# A minibinder against a DNA-binding helix-turn-helix protein

The target is a DNA-binding helix-turn-helix protein, or possibly one domain of it.

Target sequence: MIRILLSTRLGEQRWTQADLARATGIRPNTIGELYHEFAERVSLEHLDLICEALGCELDEIIIRIPNSVPKIENTRAGNKVHK

Starting binder: MSEEDIEEIESLIKEYSEEGDPFEEIIFFDENGELWIDLTANVEFSKKRFIKILKLHRKIIRRQ

Co-folded model of the target and the binder:
Amino acid sequence: MIRILLSTRLGEQRWTQADLARATGIRPNTIGELYHEFAERVSLEHLDLICEALGCELDEIIIRIPNSVPKIENTRAGNKVHK
Amino acid sequence: MSEEDIEEIESLIKEYSEEGDPFEEIIFFDENGELWIDLTANVEFSKKRFIKILKLHRKIIRRQ
């Protein structure tokens, strides 16, 4: 799993979500979804804008989290389960 | 991004996939040619290589 450490970086800068939205031009609701970690995806363009606005590097905002789930045998984790 | 820019990024992703880092399962193109990261991706990968792909994208979009 991948986390975008947006709440951490905003806190270090003492910025609100609105400050970031204003600085990047990204919709406030998109920022909010990233901030609260509801987002399942993020565009590379948005990520670049966020890093530029916050003055952070990509390796400072992205971390890989090991999934605490069983090993995946195939790629059909999202496939329908039939009983 | 242009078709050439897309191919440049795809080439790097393919190279790393052949070396065992399955970035094709993590980074995807949408119908408009924009690149996205699947934050729910359940695969192991090299962070260094991941950042290189992202920096390549950054370099490409800033070229314009």

All structures and binding effects described here are computed predictions, and none has been measured.

## The binder's loop and the start of its second helix

What happens with N to V at position 42, in the loop after the binder's second strand? Predicted affinity stays about level, so the starting design remains the running best. N42 lies against the target's N67 and hydrogen-bonds to it. Valine has no polar side-chain group, but bonds to N67 through its backbone, which suggests that the amide is dispensable.

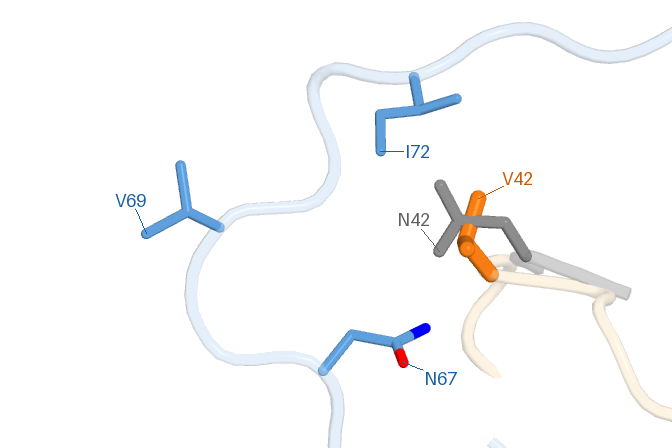
N to V at position 42, with the old side chain in gray, the new one in orange, and the target's N67, V69 and I72 in blue. Each close-up shows one of several predicted models, with close polar atoms joined by dashes; the text goes by what most predictions agree on, which may be fewer bonds.

How does a charge reversal fare, K to E at position 47, early in the binder's second helix? The modelled interaction is about as strong as before. K47 rests on the target's D59 and hydrogen-bonds to the backbone of D59 and I62. Glutamate gives up those contacts and leans on the target's R64. Either the lysine's bonds are worth little, or the new arrangement makes up for them.

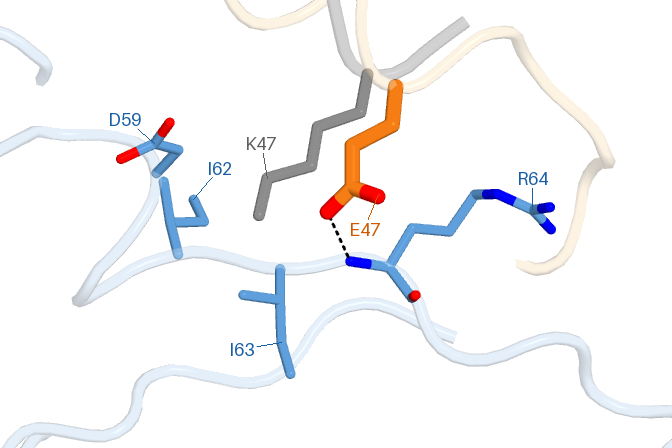
K to E at position 47, beside the target's D59, I62, I63 and R64.

Back in the loop, what about N to E at position 42? This mutant roughly ties with the running best in the prediction. Like valine, glutamate bonds to the target's N67 through its backbone. Since a small hydrophobic residue and a longer acidic one behave alike, the side chain here probably contributes little.

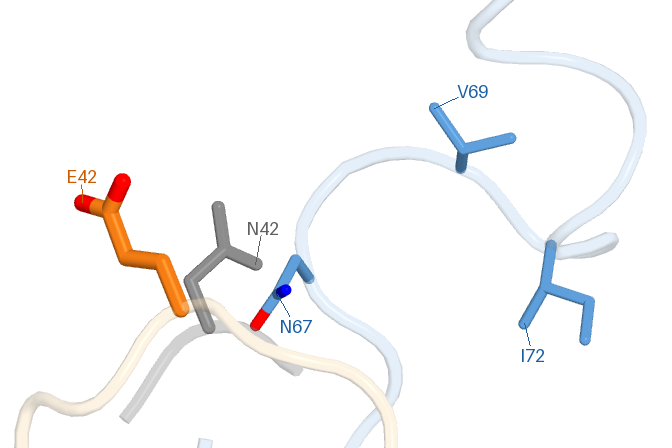
N to E at position 42, with the target's N67, V69 and I72.

What if a long side chain is cut to a methyl group, with K to A at position 47? Predicted affinity hardly moves. The lysine's hydrogen bonds disappear and alanine touches the target's R64, while the binder's E44 gains contact with the target's N67. Alanine can replace neither the charge nor the reach of lysine, so the starting design does not seem to depend on them.

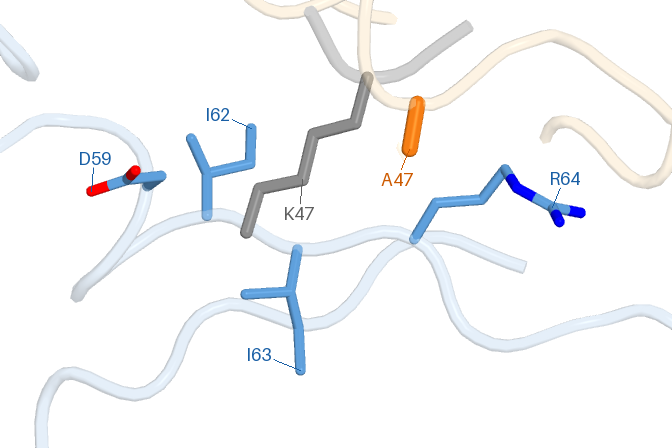
K to A at position 47, near the target's D59, I62, I63 and R64.

And a short acid, K to D at position 47? Again predicted affinity is about the same, and lysine stays. Aspartate forms a salt bridge with the target's R64, but the lysine's bonds go, as does the contact between the binder's F50 and the target's I2. Gains and losses may cancel, so a new salt bridge has to be weighed against whatever it displaces.

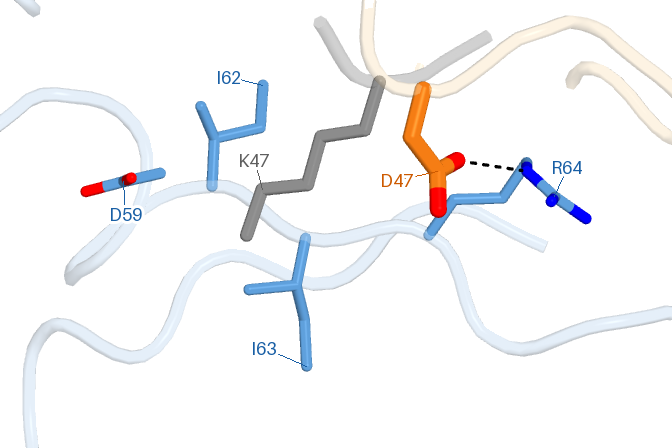
K to D at position 47, with the target's D59, I62, I63 and R64.

## Around the strand pairing, and out to the first helix

What comes of L to Y at position 39, just past the binder's second strand? Predicted affinity falls sharply. L39 nestles among the target's I2, I4, A39, E40, R41 and V42, and its backbone pairs with those of I2 and E40.

Tyrosine keeps most of these neighbors and adds a hydrogen bond to the backbone of the target's A39, but loses the contact with V42 and the backbone bond to I2. That bond also vanishes in the earlier, neutral mutants, so it is unlikely to explain the drop alone. More plausibly, a large ring with a polar tip fits this hydrophobic spot poorly.

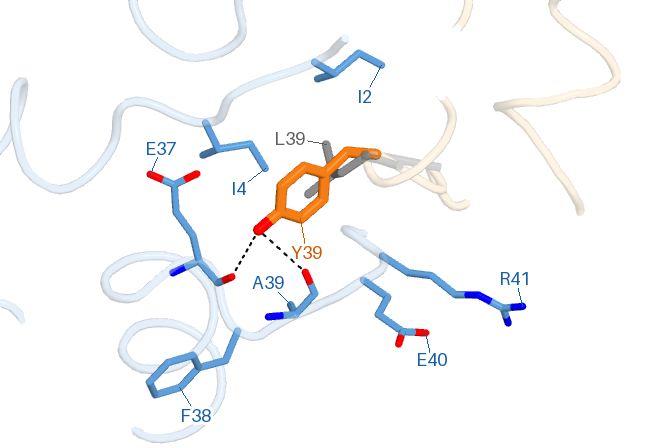
L to Y at position 39, among target residues including I2, I4, A39, E40 and R41.

What does E to R at position 10, in the binder's first helix, do? It leaves the modelled interaction essentially unchanged. Neither residue holds any lasting contact with the target, which probably explains why even a reversal of charge passes unnoticed.

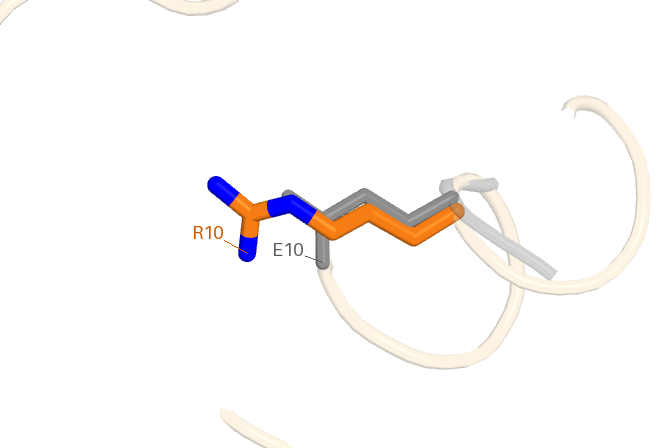
E to R at position 10, with no target residue near enough to be shown.

How about L to E at position 39? The mutant comes out far behind in the prediction. Glutamate preserves the backbone bonds to the target's I2 and E40 and still touches E40 and V42, but no longer packs against I2, I4, A39 or R41. Backbone pairing is apparently not enough. Together with tyrosine, this suggests that the site needs both the shape and the nonpolar character of leucine.

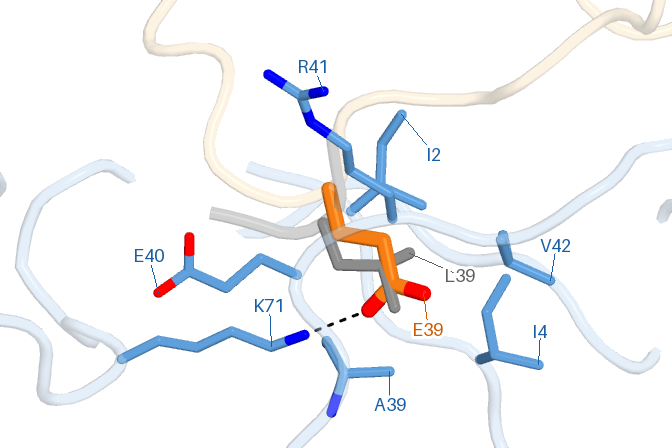
L to E at position 39, with target residues including I2, I4, E40 and V42.

Within the second strand itself, what follows from L to K at position 35? Predicted affinity is much lower. L35 pairs its backbone with the target's L44 and lays its side chain against that same residue. With lysine, the binder cannot be placed reliably on the target, so there are no new contacts to interpret. One reasonable guess is that a charge disrupts hydrophobic packing that supports the paired strands.

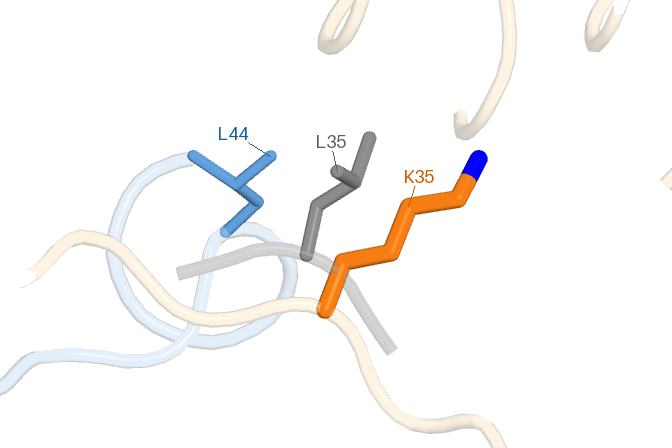
L to K at position 35, shown with the target's L44.

## Along the second helix

Where does K to M at position 55 leave the design? About level in predicted affinity, with the starting design still the running best. Lysine only grazes the target's L58, whereas methionine settles against it. A nonpolar side chain suits a leucine neighbor, but this added contact seems too minor to matter.

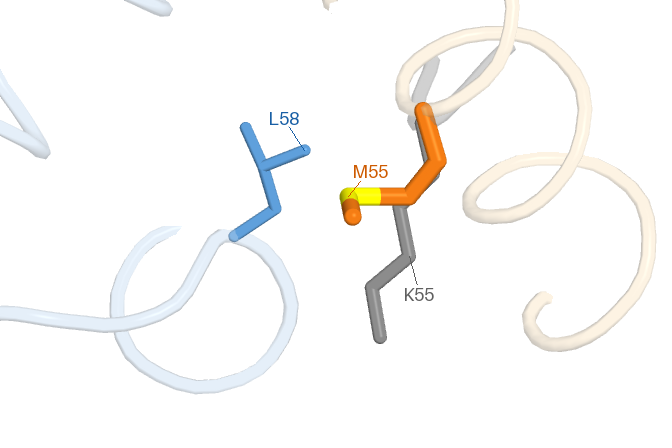
K to M at position 55, next to the target's L58.

What about a branched hydrophobic residue, K to L at position 47? The prediction shows no appreciable change in affinity. Leucine loses the lysine's hydrogen bonds and merely brushes the target's I62, I63 and R64. It may sit too loosely to gain much from its nonpolar surface.

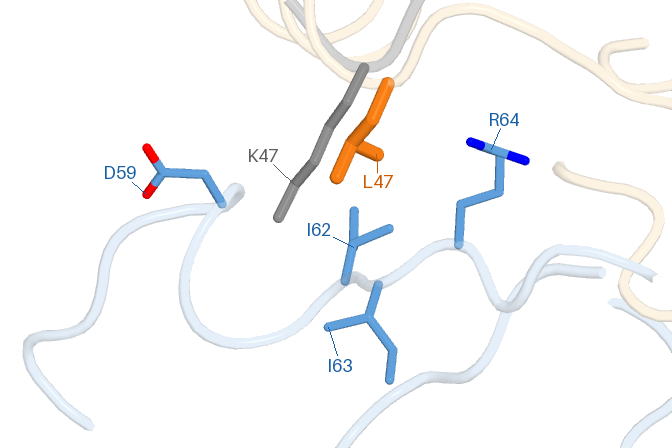
K to L at position 47, alongside the target's D59, I62, I63 and R64.

Farther along the helix, what is the effect of H to L at position 57? Predicted affinity rises, and this mutant becomes the running best, so L57 is carried forward. Curiously, histidine sits against the target's L44, while leucine scarcely reaches it. The surroundings shift too: the binder's I61 gains contact with L44, its I37 and L54 lose theirs, and L54 also leaves the target's L58. In the loop, the binder's F45 gains a backbone hydrogen bond to the target's R64, though neutral mutants show that as well.

These contacts offer no clear explanation. Leucine favors helices more than histidine does and may help this one settle, but that is an inference.

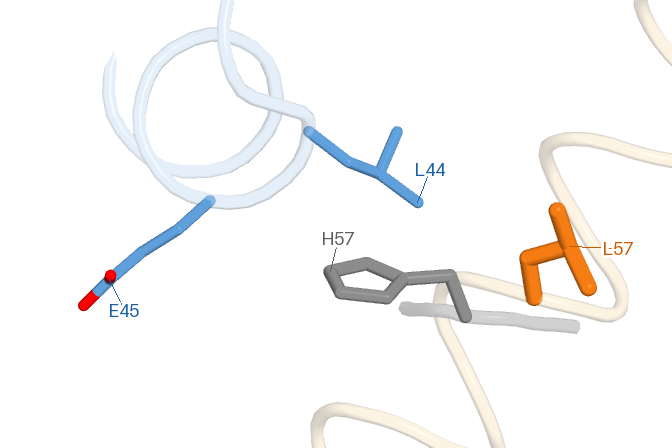
H to L at position 57, with the target's L44 and E45.

## Where the loop meets the helix

What happens when an aromatic ring grows, with F to W at position 45 in the binder's loop? The modelled interaction gets much weaker than that of the running best. F45 lies against the target's I2 and R64, with a backbone hydrogen bond to R64, and tryptophan retains all of this. The visible loss is a distant salt bridge between the binder's R62 and the target's E52. The bulkier ring may shift how the binder sits, but the local contacts do not account for so large a drop.

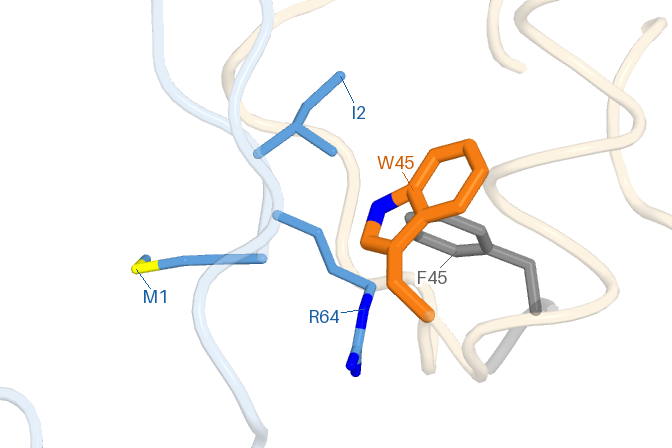
F to W at position 45, with the old binder overlaid on the new pose, near the target's M1, I2 and R64.

Next door, how does E to Q at position 44 fare? Predicted affinity falls steeply. In the running best, the binder's E44 forms a salt bridge with the target's R64. Glutamine is nearly the same size but uncharged, and finds no stable partner on the target. Because the shape changes so little, the negative charge is probably what counts.

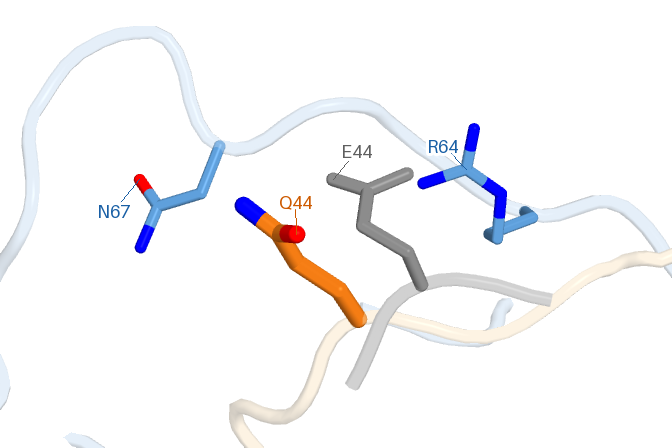
E to Q at position 44, with the target's R64 and N67.

What, then, of F to E at position 45? This mutant comes out far behind the running best in the prediction. The new glutamate loses the ring's hold on the target's I2 and R64, and the neighboring E44 loses its salt bridge. The second helix rearranges its contacts, with the binder's F50 now meeting the target's I63 and R64, evidently without making up the difference. Taken with tryptophan, the result suggests that position 45 needs a hydrophobic group of about phenylalanine's size, even with an arginine nearby.

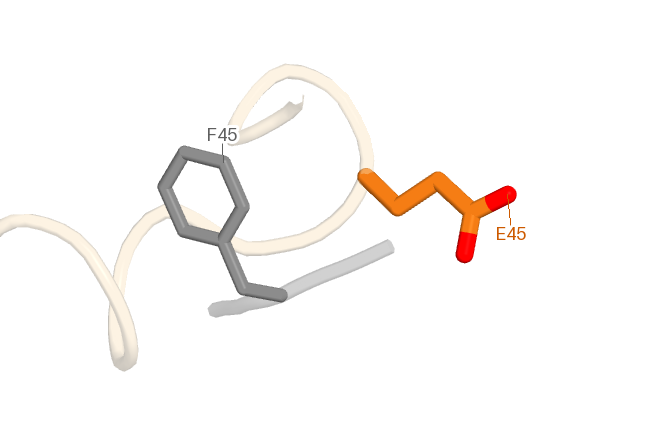
F to E at position 45, with the old binder overlaid on the new pose and no target residue close enough to be shown.

How does the design respond to K to M at position 47? Predicted affinity is higher, and the mutant becomes the running best, carrying both M47 and L57. Once L57 is present, K47 no longer holds any steady contact with the target. Methionine packs against the target's I62, I63 and R64, and the binder's A41 regains a backbone bond with the target's M1. Some contacts go, including the bond from the binder's F45 to the target's R64 and the salt bridge from the binder's R58 to the target's D48.

A flexible, unbranched nonpolar chain may fit a surface that leucine only skims. However, the other mutations at this position are all in the starting design, so methionine's advantage could depend on L57.

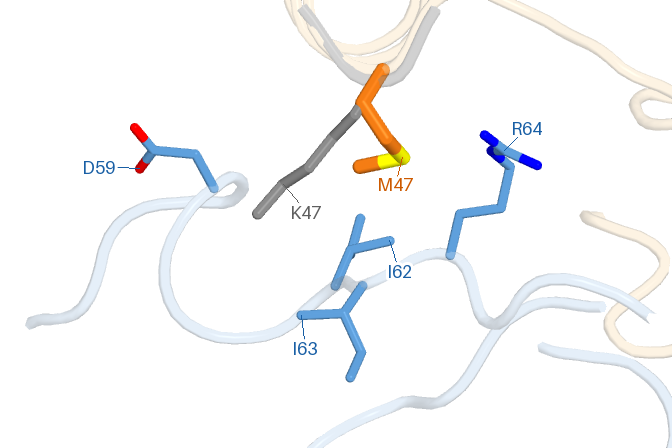
K to M at position 47, with the target's D59, I62, I63 and R64.

## Polar positions on the strand and loop

What does E to R at position 34, in the binder's second strand, bring? Predicted affinity is about the same, and the mutation is not kept. E34 sits near a like charge, the target's E45. Arginine turns that pairing into a salt bridge and also touches the target's S43. The chemistry looks favorable, so the contacts do not explain the tie, although surrounding water may screen these charges.

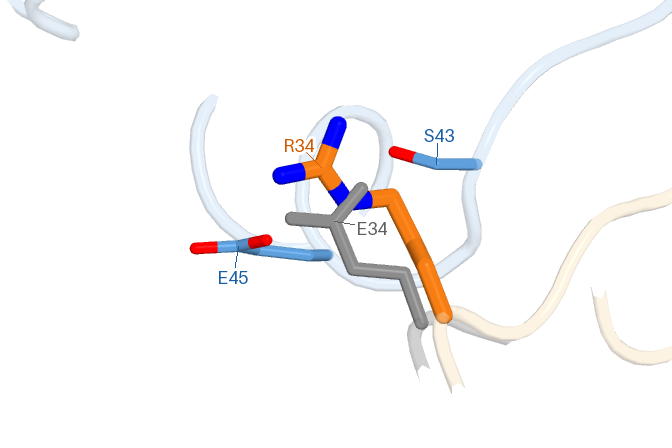
E to R at position 34, beside the target's S43 and E45.

And an aromatic residue in the loop, N to Y at position 42? The modelled interaction holds roughly steady, and the running best is unchanged. In this design N42 makes only glancing contact with the target's N67, while tyrosine rests against it. As with valine and glutamate, the way this position meets N67 seems to matter little.

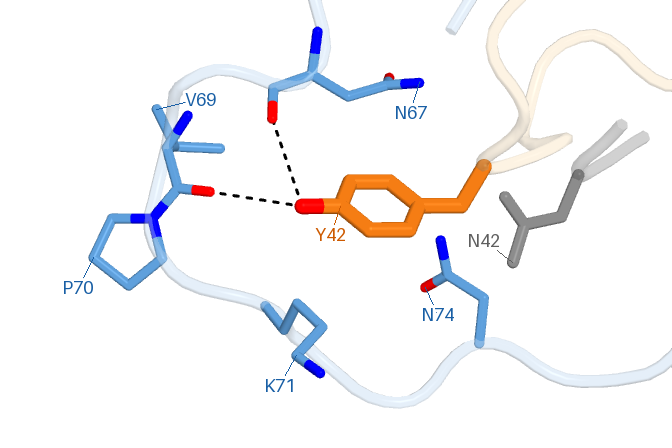
N to Y at position 42, with the target's N67, V69, P70, K71 and N74.

## The interface as a whole

The best design overall combines H to L at position 57 with K to M at position 47. Its predicted affinity is far higher than that of the starting design, and its interface is modelled with confidence.

Final binder: MSEEDIEEIESLIKEYSEEGDPFEEIIFFDENGELWIDLTANVEFSMKRFIKILKLLRKIIRRQ

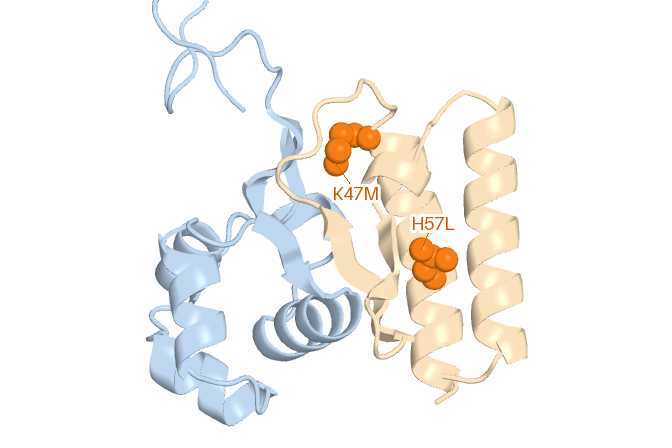
The final complex, with the target in pale blue, the binder in pale orange, and the side chains that differ from the start as orange spheres.

So what does this target want from a binder? The predictions favor backbone pairing with its strands, from the binder's L35, I37, L39 and A41 to the target's L44, V42, E40, I2 and M1, supported by well-fitted side chains. Among the residues tried, that means leucine at binder positions 35 and 39, phenylalanine at 45 against the target's I2 and R64, and a negative charge at 44 near R64. In the second helix, they favor leucine at 57 and, alongside it, methionine at 47 to cover the target's I62, I63 and R64.

They disfavor lysine at binder position 35, an acid or a larger aromatic ring at 39 or 45, and loss of the charge at 44. Positions 10, 34, 42 and 55 tolerate the mutations tried without predicted gain, even where a salt bridge or extra packing appears.